# Designing a minibinder against RsmD

A protein surface that mixes charged side chains, small hydrophobic patches and exposed backbone poses a matching problem: a binder must cover the nonpolar parts without stranding polar groups away from water or a partner. Here that surface belongs to the 16S rRNA (guanine(966)-N(2))-methyltransferase RsmD from Eubacteriales, and the binder has 67 residues. All structures and effects on binding described here are computer predictions, not laboratory measurements.

Target sequence: MRVISGSARGHKLKSPRGMATRPTSDRIKESLFNIIAAHVPGSYVLDLFAGTGALGIESLSRGAKFADFVEKNSSTARIISENLVHTKLSDRAKVHVCDWKDYINRRYNSTCKYDIIFMDPPYGKDFIVPVLKEIASKNMLNDDGMIIVERDNTDIIPDVIEDLDVMREQKYGRTVLTFIKKKIK

Starting binder: HRPLTEEEKEENRRIRAIMEVLTAIMKRLIALKDKAIEDGDDEAAERFARAFDATLQLHNYYQDLLK

This is the structural model for those sequences.
């Protein structure tokens, strides 16, 4: 997998050995960033369940202001950090080696909110709704921000979760990108 | 966010200079680790990986001081 556009375009990203084979494809990543293009420059990004960091790194390459990467596996997190060093993006990034819930709890009293939150939790483990509830209850999303959930087509997301609404879905075979924003009052 | 004072700007410049040095060190540690893995020297690879992790922690410490 490589950076498609921006300052790091063409850089190949390292992947963990024996990694489960469901990383976002270059095709899906290109389509995603075409959809969100206007939201990326100057944005604050959270790559929650970061994996190799492909989405957060693409955002930084395309002009995101800062990206936080959350990954609980320390060897996978080191790969994200190595990718950031190789792409010269480490100064606009921070890698957090912890579980997603510990990260969100640490942000409880923070005034810093995100413009873009990427979520690619493990398929079929019922992580999506609990994570969305925690993001909403901790008020982690800016009013004009969005959450992008990468899910299997068999995972179910309610149209409304607390103050969050599903605004758009984009299907790529078994993969679905679900775009979520705060409710309009 | 209010505009930074000249003192705050100067302190940020010092912090960023430190972070640049730490990033250069991390880049070299990655190369040394990769070479050690290629050579089958698992003890050296682990030492370089630990040094990388420590350098990253220090980089993140300075990053948190930026205004």

The site includes a target helix bearing Arg78, Ser81, Glu82, Val85 and His86, a loop with Ser90 and Asp91, and strand residues Phe66 and Ala93 to Val95. The binder meets it with two helices. Each trial mutates the baseline, meaning the best binder so far.

## The Asp91 loop and the target helix

Q: Should I expect Met19→Arg, Lys27→Arg and Asp53→Glu to leave binding intact, or change it?

A: The prediction is a large change for the worse. In the baseline, Met19 rests against target Asp91, Lys27 grazes target Val85, and Asp53 forms a salt bridge with target Arg78. The variant has no reliable placement, so its contacts cannot explain the loss. The starting design remains the baseline.

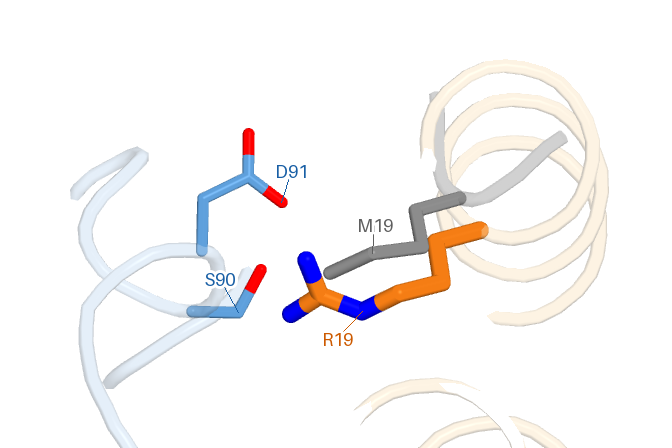
Met19→Arg near target Ser90 and Asp91, with the old side chain gray, the new one orange and target residues blue. Dashes in these pictures mark polar contacts in a single prediction; the text counts only contacts that most of the models share.

Q: Is binding gained or reduced with Phe52→Ile and Asp64→Lys?

A: Greatly reduced, in the model. Phe52 on helix 2 covers target Arg78, Ser81 and Glu82, while Asp64 pairs with target Lys94. The variant's position is uncertain, but removing the ring and reversing the charge could each be costly. Neither mutation is kept.

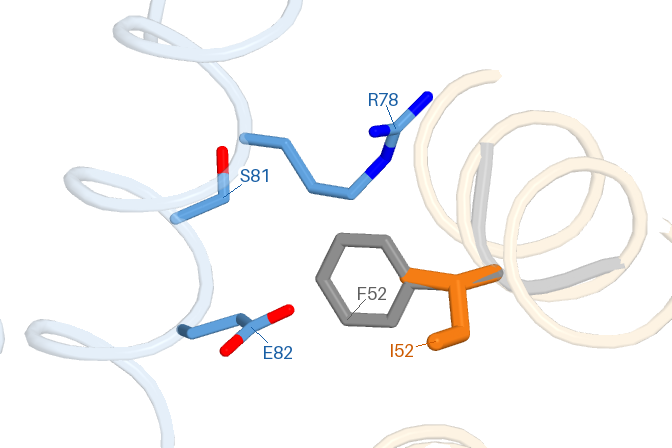
Phe52→Ile beside target Arg78, Ser81 and Glu82, with the variant laid onto the earlier pose.

Q: Is the interaction likely to be reinforced by Met26→Leu, Phe52→Leu and Leu56→Lys?

A: No, likely undermined, and badly. Met26 normally lies against target Val85, and Leu56 brushes target Ser81. No dependable complex emerges. Leucine may cover less than the Phe52 ring, and lysine may bring charge into a sheltered spot. The baseline stands.

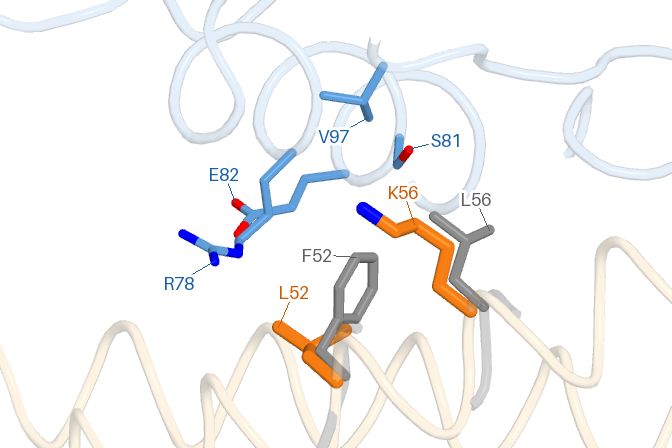
Phe52→Leu and Leu56→Lys near target Arg78, Ser81, Glu82 and Val97, laid onto the earlier pose.

## Around Ser90

Q: Should I expect Met19→Lys and His59→Tyr to preserve binding, or change it?

A: Expect a large change for the worse. Met19 and His59 sit against target Asp91 and Ser90, respectively. Lysine could in principle pair with Asp91, but the model cannot place this variant securely, and it is dropped.

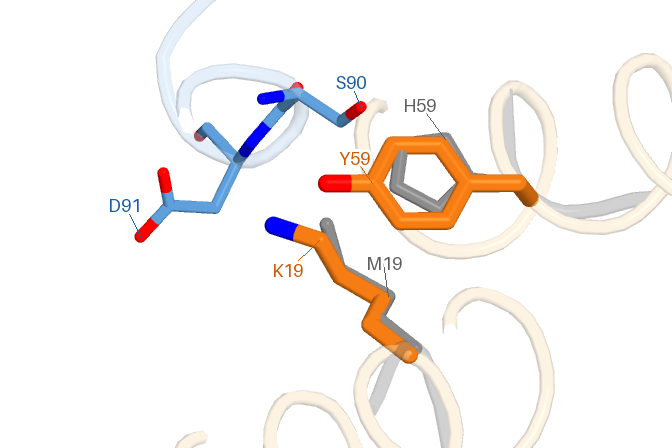
His59→Tyr and Met19→Lys beside target Ser90 and Asp91.

Q: Is binding gained or reduced with Ile37→Val and His59→Asn?

A: Sharply reduced, by prediction. Ile37 has no lasting target contact, so suspicion falls on losing the His59 ring beside target Ser90. With two mutations and no trustworthy pose, that remains an inference. Both are discarded.

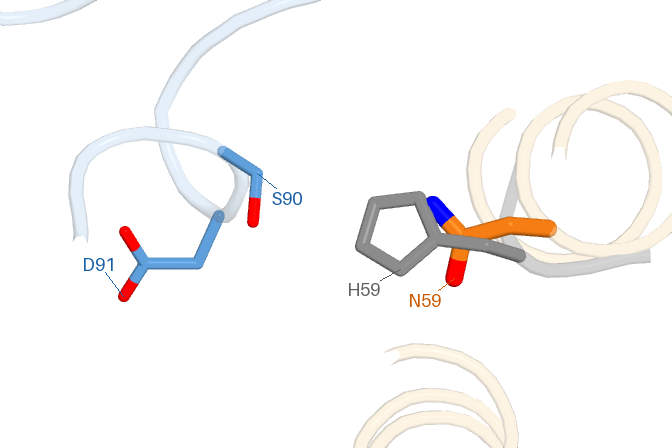
His59→Asn beside target Ser90 and Asp91.

Q: Are Thr23→Lys, Ala49→Asn and His59→Tyr likely to reinforce the interaction?

A: No, likely to undermine it. Thr23 lightly touches target Val85 and Ser90, and Ala49 just reaches target Arg78. Lysine may be too long for position 23, though the unsettled pose offers no evidence. The baseline is unchanged.

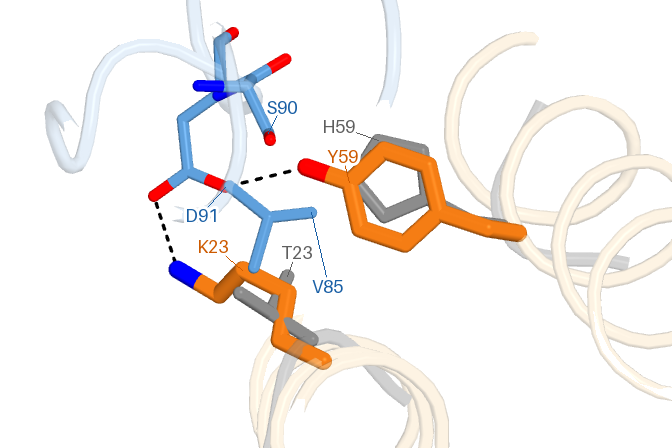
His59→Tyr and Thr23→Lys near target Val85, Ser90 and Asp91.

## The strands and Arg78

Q: Should I expect Asn60→Lys, Gln63→Glu and Asp64→Glu to leave binding intact?

A: No, a large change for the worse is predicted. Asn60 has no steady partner, but Gln63 lies on target Phe66 and hydrogen-bonds to the backbone of target Asp91 and Ala93. Glutamate lacks glutamine's hydrogen-bond donor, which may matter, although the variant cannot be reliably positioned. None is retained.

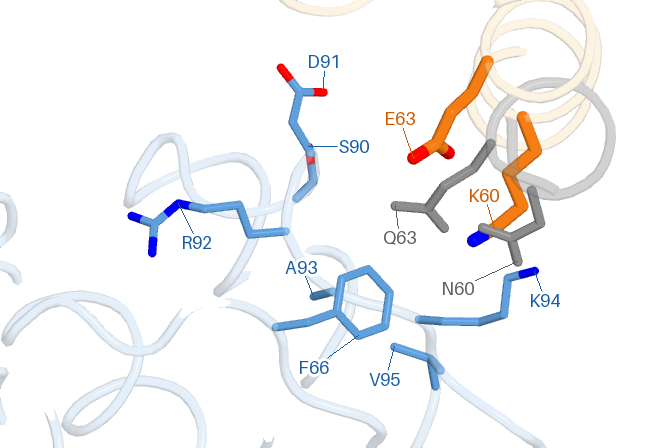
Gln63→Glu and Asn60→Lys near target Phe66 and the stretch from Ser90 to Val95.

Q: Is binding gained or reduced with Ala49→Gln and Asp64→Gln?

A: Reduced, according to the model. Ala49 contributes little beside target Arg78, whereas neutralizing Asp64 rules out its salt bridge with target Lys94. That is a plausible cause, unconfirmed without a firm pose. The baseline holds.

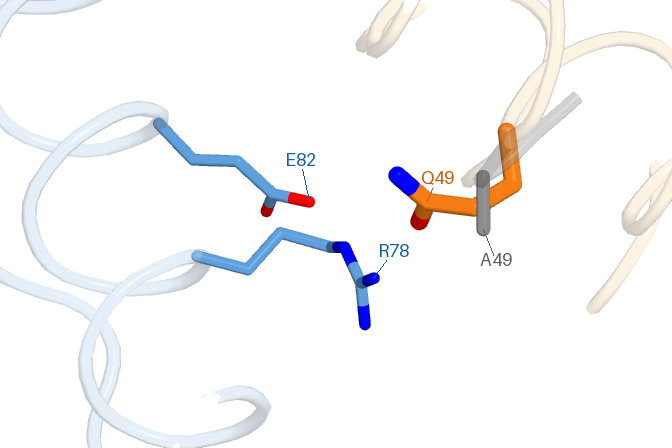
Ala49→Gln near target Arg78 and Glu82.

Q: Is the interaction likely to be reinforced by Met19→Phe and Asp53→Tyr?

A: No, likely much undermined. Rings replace a flexible chain beside target Asp91 and the acid paired with target Arg78. Crowding or lost charge pairing could be responsible, but the model settles on no arrangement. Both are dropped.

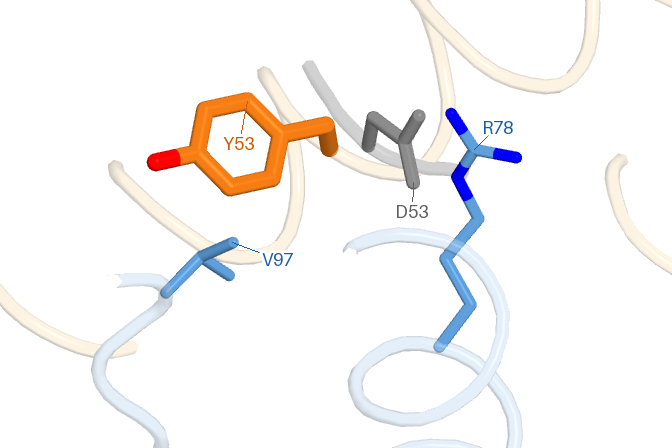
Asp53→Tyr near target Arg78 and Val97.

## Across both binder helices

Q: Should I expect Thr23→Ser, Lys27→Tyr and His59→Phe to leave binding intact, or change it?

A: The prediction is a large change for the better. Where Lys27 only grazed target Val85, Tyr27 spreads over Val85, His86 and Lys88. Ser23 turns a light touch into a hydrogen bond with target Ser90, and Phe59 keeps histidine's packing there, although Met19 loses target Asp91.

Broader nonpolar coverage probably helps. Phenylalanine may suit position 59 because it lacks the polar groups of tyrosine and asparagine, but no trial isolates this. All three enter the baseline.

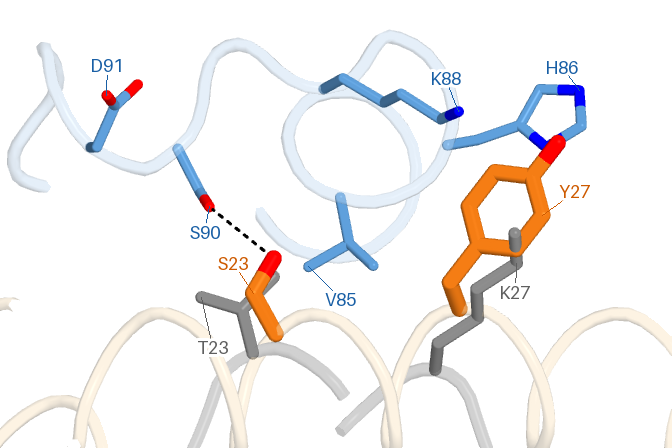
Lys27→Tyr and Thr23→Ser near target Val85, His86, Lys88, Ser90 and Asp91.

Q: Is binding gained or reduced with Asp53→Glu and Leu56→Lys?

A: Heavily reduced, as computed. Asp53 now both packs and pairs with target Arg78, and Leu56 sits against target Ser81. The variant finds no convincing pose; a longer acid or a partly buried lysine might disturb this patch. Neither is kept.

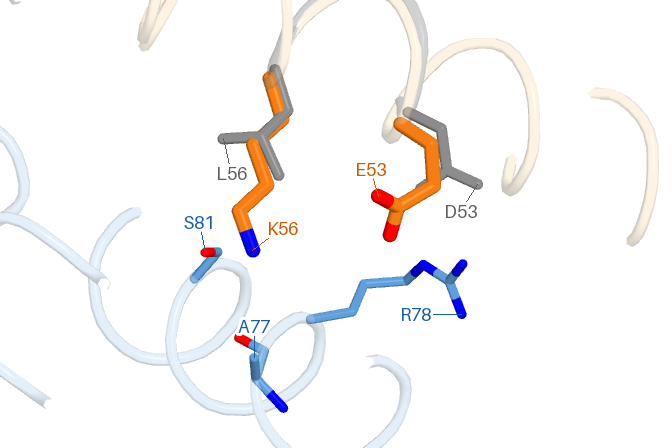
Leu56→Lys and Asp53→Glu near target Ala77, Arg78 and Ser81, laid onto the earlier pose.

Q: Are Asp34→Asn and Gln63→Asp likely to reinforce the interaction?

A: No, likely to undermine it severely. Asp34 pairs with target Lys14, and Gln63 bonds to the target Ala93 backbone. Asparagine has no charge, and aspartate is shorter than glutamine and lacks its donor, so both links may fail. The placement is too doubtful to tell, and the baseline stays.

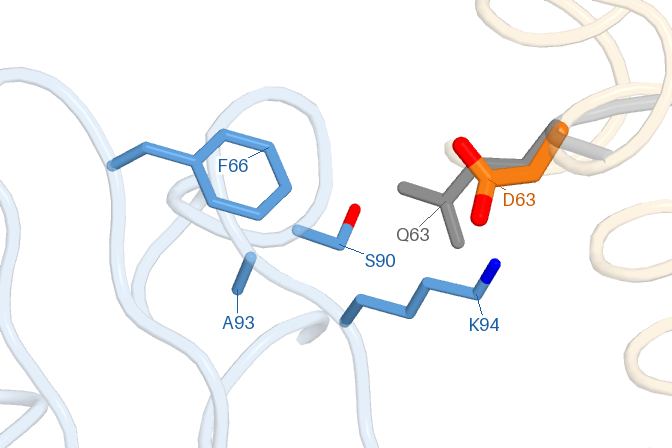
Gln63→Asp near target Phe66, Ser90, Ala93 and Lys94, laid onto the earlier pose.

Q: Should I expect Phe52→Leu, Asp53→Ser and Asp64→Glu to preserve binding, or change it?

A: Expect it to become far worse. These mutations shrink the cover over target Ser81, Glu82 and Val85, remove the acid facing target Arg78, and lengthen the one facing target Lys94. No credible pose shows which matters most, and all are rejected.

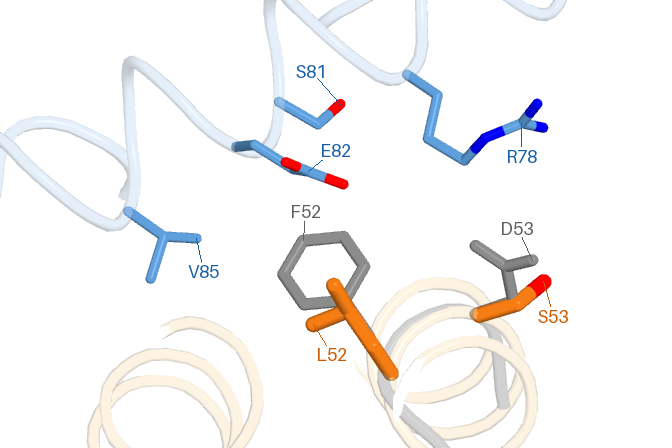
Phe52→Leu and Asp53→Ser beside target Arg78, Ser81, Glu82 and Val85.

## From the target helix to Lys94

Q: Is binding gained or reduced with Lys33→Arg and Ala49→Asn?

A: Gained, in the prediction. Asn49 hydrogen-bonds to target Arg78, where alanine had no steady contact. Arg33 keeps the salt bridge with target Glu82, despite now lying near positive Arg78 as well as target Lys14. The added bond may help, though Asn49 earlier appeared in a losing combination, so context seems to matter. Both join the baseline.

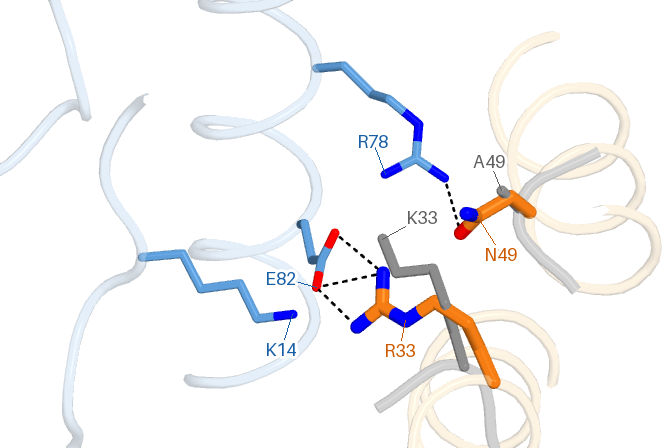
Lys33→Arg and Ala49→Asn near target Lys14, Arg78 and Glu82.

Q: Is the interaction likely to be reinforced by Tyr27→Met, Arg33→Lys and Asn49→Ala?

A: No, likely undermined. Met27 reaches the same target residues as tyrosine, and Lys33 still pairs with target Glu82. However, Ala49 cannot hydrogen-bond to target Arg78, and Ser23 loses its bond to target Ser90. Leu56 and Gln63 lose some packing while Phe52 gains some. The lost bonds may contribute, and the baseline is retained.

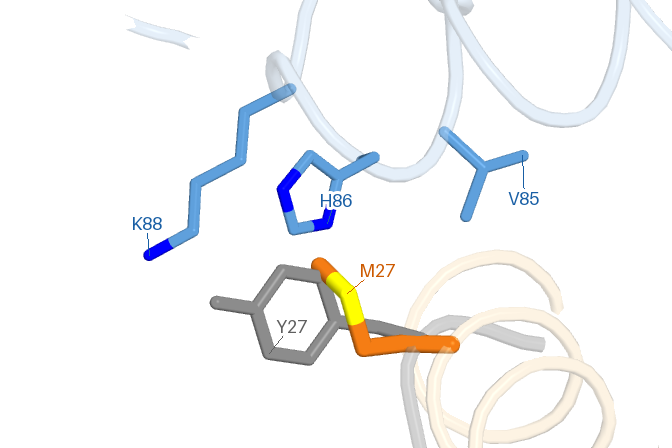
Tyr27→Met against target Val85, His86 and Lys88.

Q: Should I expect Arg16→Gly, Ile30→Thr and Asp64→Ser to leave binding intact, or change it?

A: The model predicts a large change for the worse. Gly16 gives up a faint contact with target Asp91. Thr30 stays on target Glu82 and gains a hydrogen bond to His86, but loses isoleucine's packing on Val85. Ser64 abandons target Lys94. The new bond apparently cannot repay the losses, and none is carried forward.

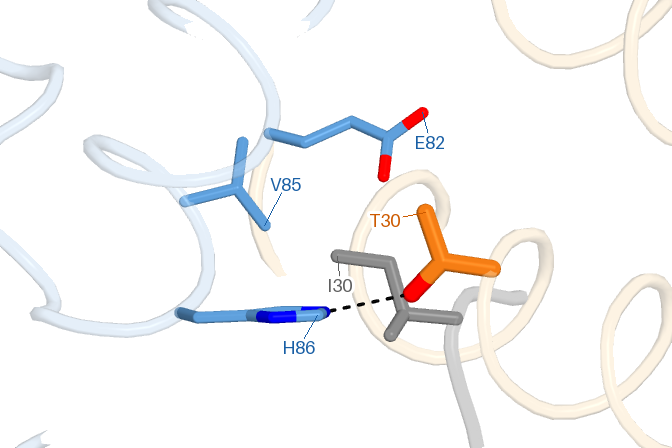
Ile30→Thr beside target Glu82, Val85 and His86.

Q: Is binding gained or reduced with Ala24→Gly and Asn60→Tyr?

A: Predicted binding is gained. Neither original residue has a steady target contact, nor does Gly24. Tyr60 lies along target Lys94 and hydrogen-bonds to the Val95 backbone, suggesting that its reach and hydroxyl help, though an indirect effect of glycine is possible. Elsewhere, Met19 regains target Asp91, while Ser23 loses its hydrogen bond and Tyr27 leaves target Lys88. Both mutations are kept.

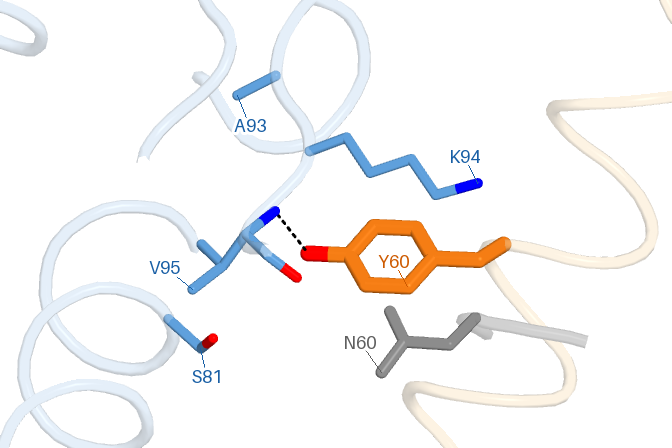
Asn60→Tyr near target Ser81, Ala93, Lys94 and Val95.

## What this target wants

The best design carries Thr23→Ser, Ala24→Gly, Lys27→Tyr, Lys33→Arg, Ala49→Asn, His59→Phe and Asn60→Tyr. Its predicted binding is far better than the starting design's, and its interface is modelled with confidence.

Final binder: HRPLTEEEKEENRRIRAIMEVLSGIMYRLIALRDKAIEDGDDEAAERFNRAFDATLQLFYYYQDLLK

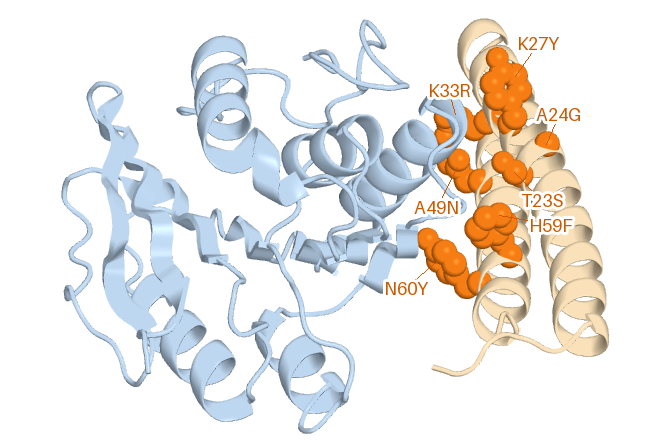
The final complex, with the target pale blue, the binder pale orange and side chains that differ from the start as orange spheres.

The predictions favor hydrophobic and aromatic cover around target Val85, supplied by binder Met26, Tyr27, Ile30 and Phe52. At the target loop they favor Phe59 against Ser90 and Met19 against Asp91. Along the strands, they favor Tyr60 and Gln63, which combine packing with hydrogen bonds to the target backbone.

Around this core, the preferred charges are complementary: binder Asp53 with target Arg78, Asp64 with Lys94, and Arg33 with Glu82. A small amide, binder Asn49, also rests against Arg78.

The predictions disfavor designs that replace Asp53 or Asp64, even with glutamate, shrink Phe52, make position 30 polar, put an acid at 63, or put lysine at 56. Because every trial combines mutations, these preferences describe patterns across designs, and the effect of each single residue remains uncertain.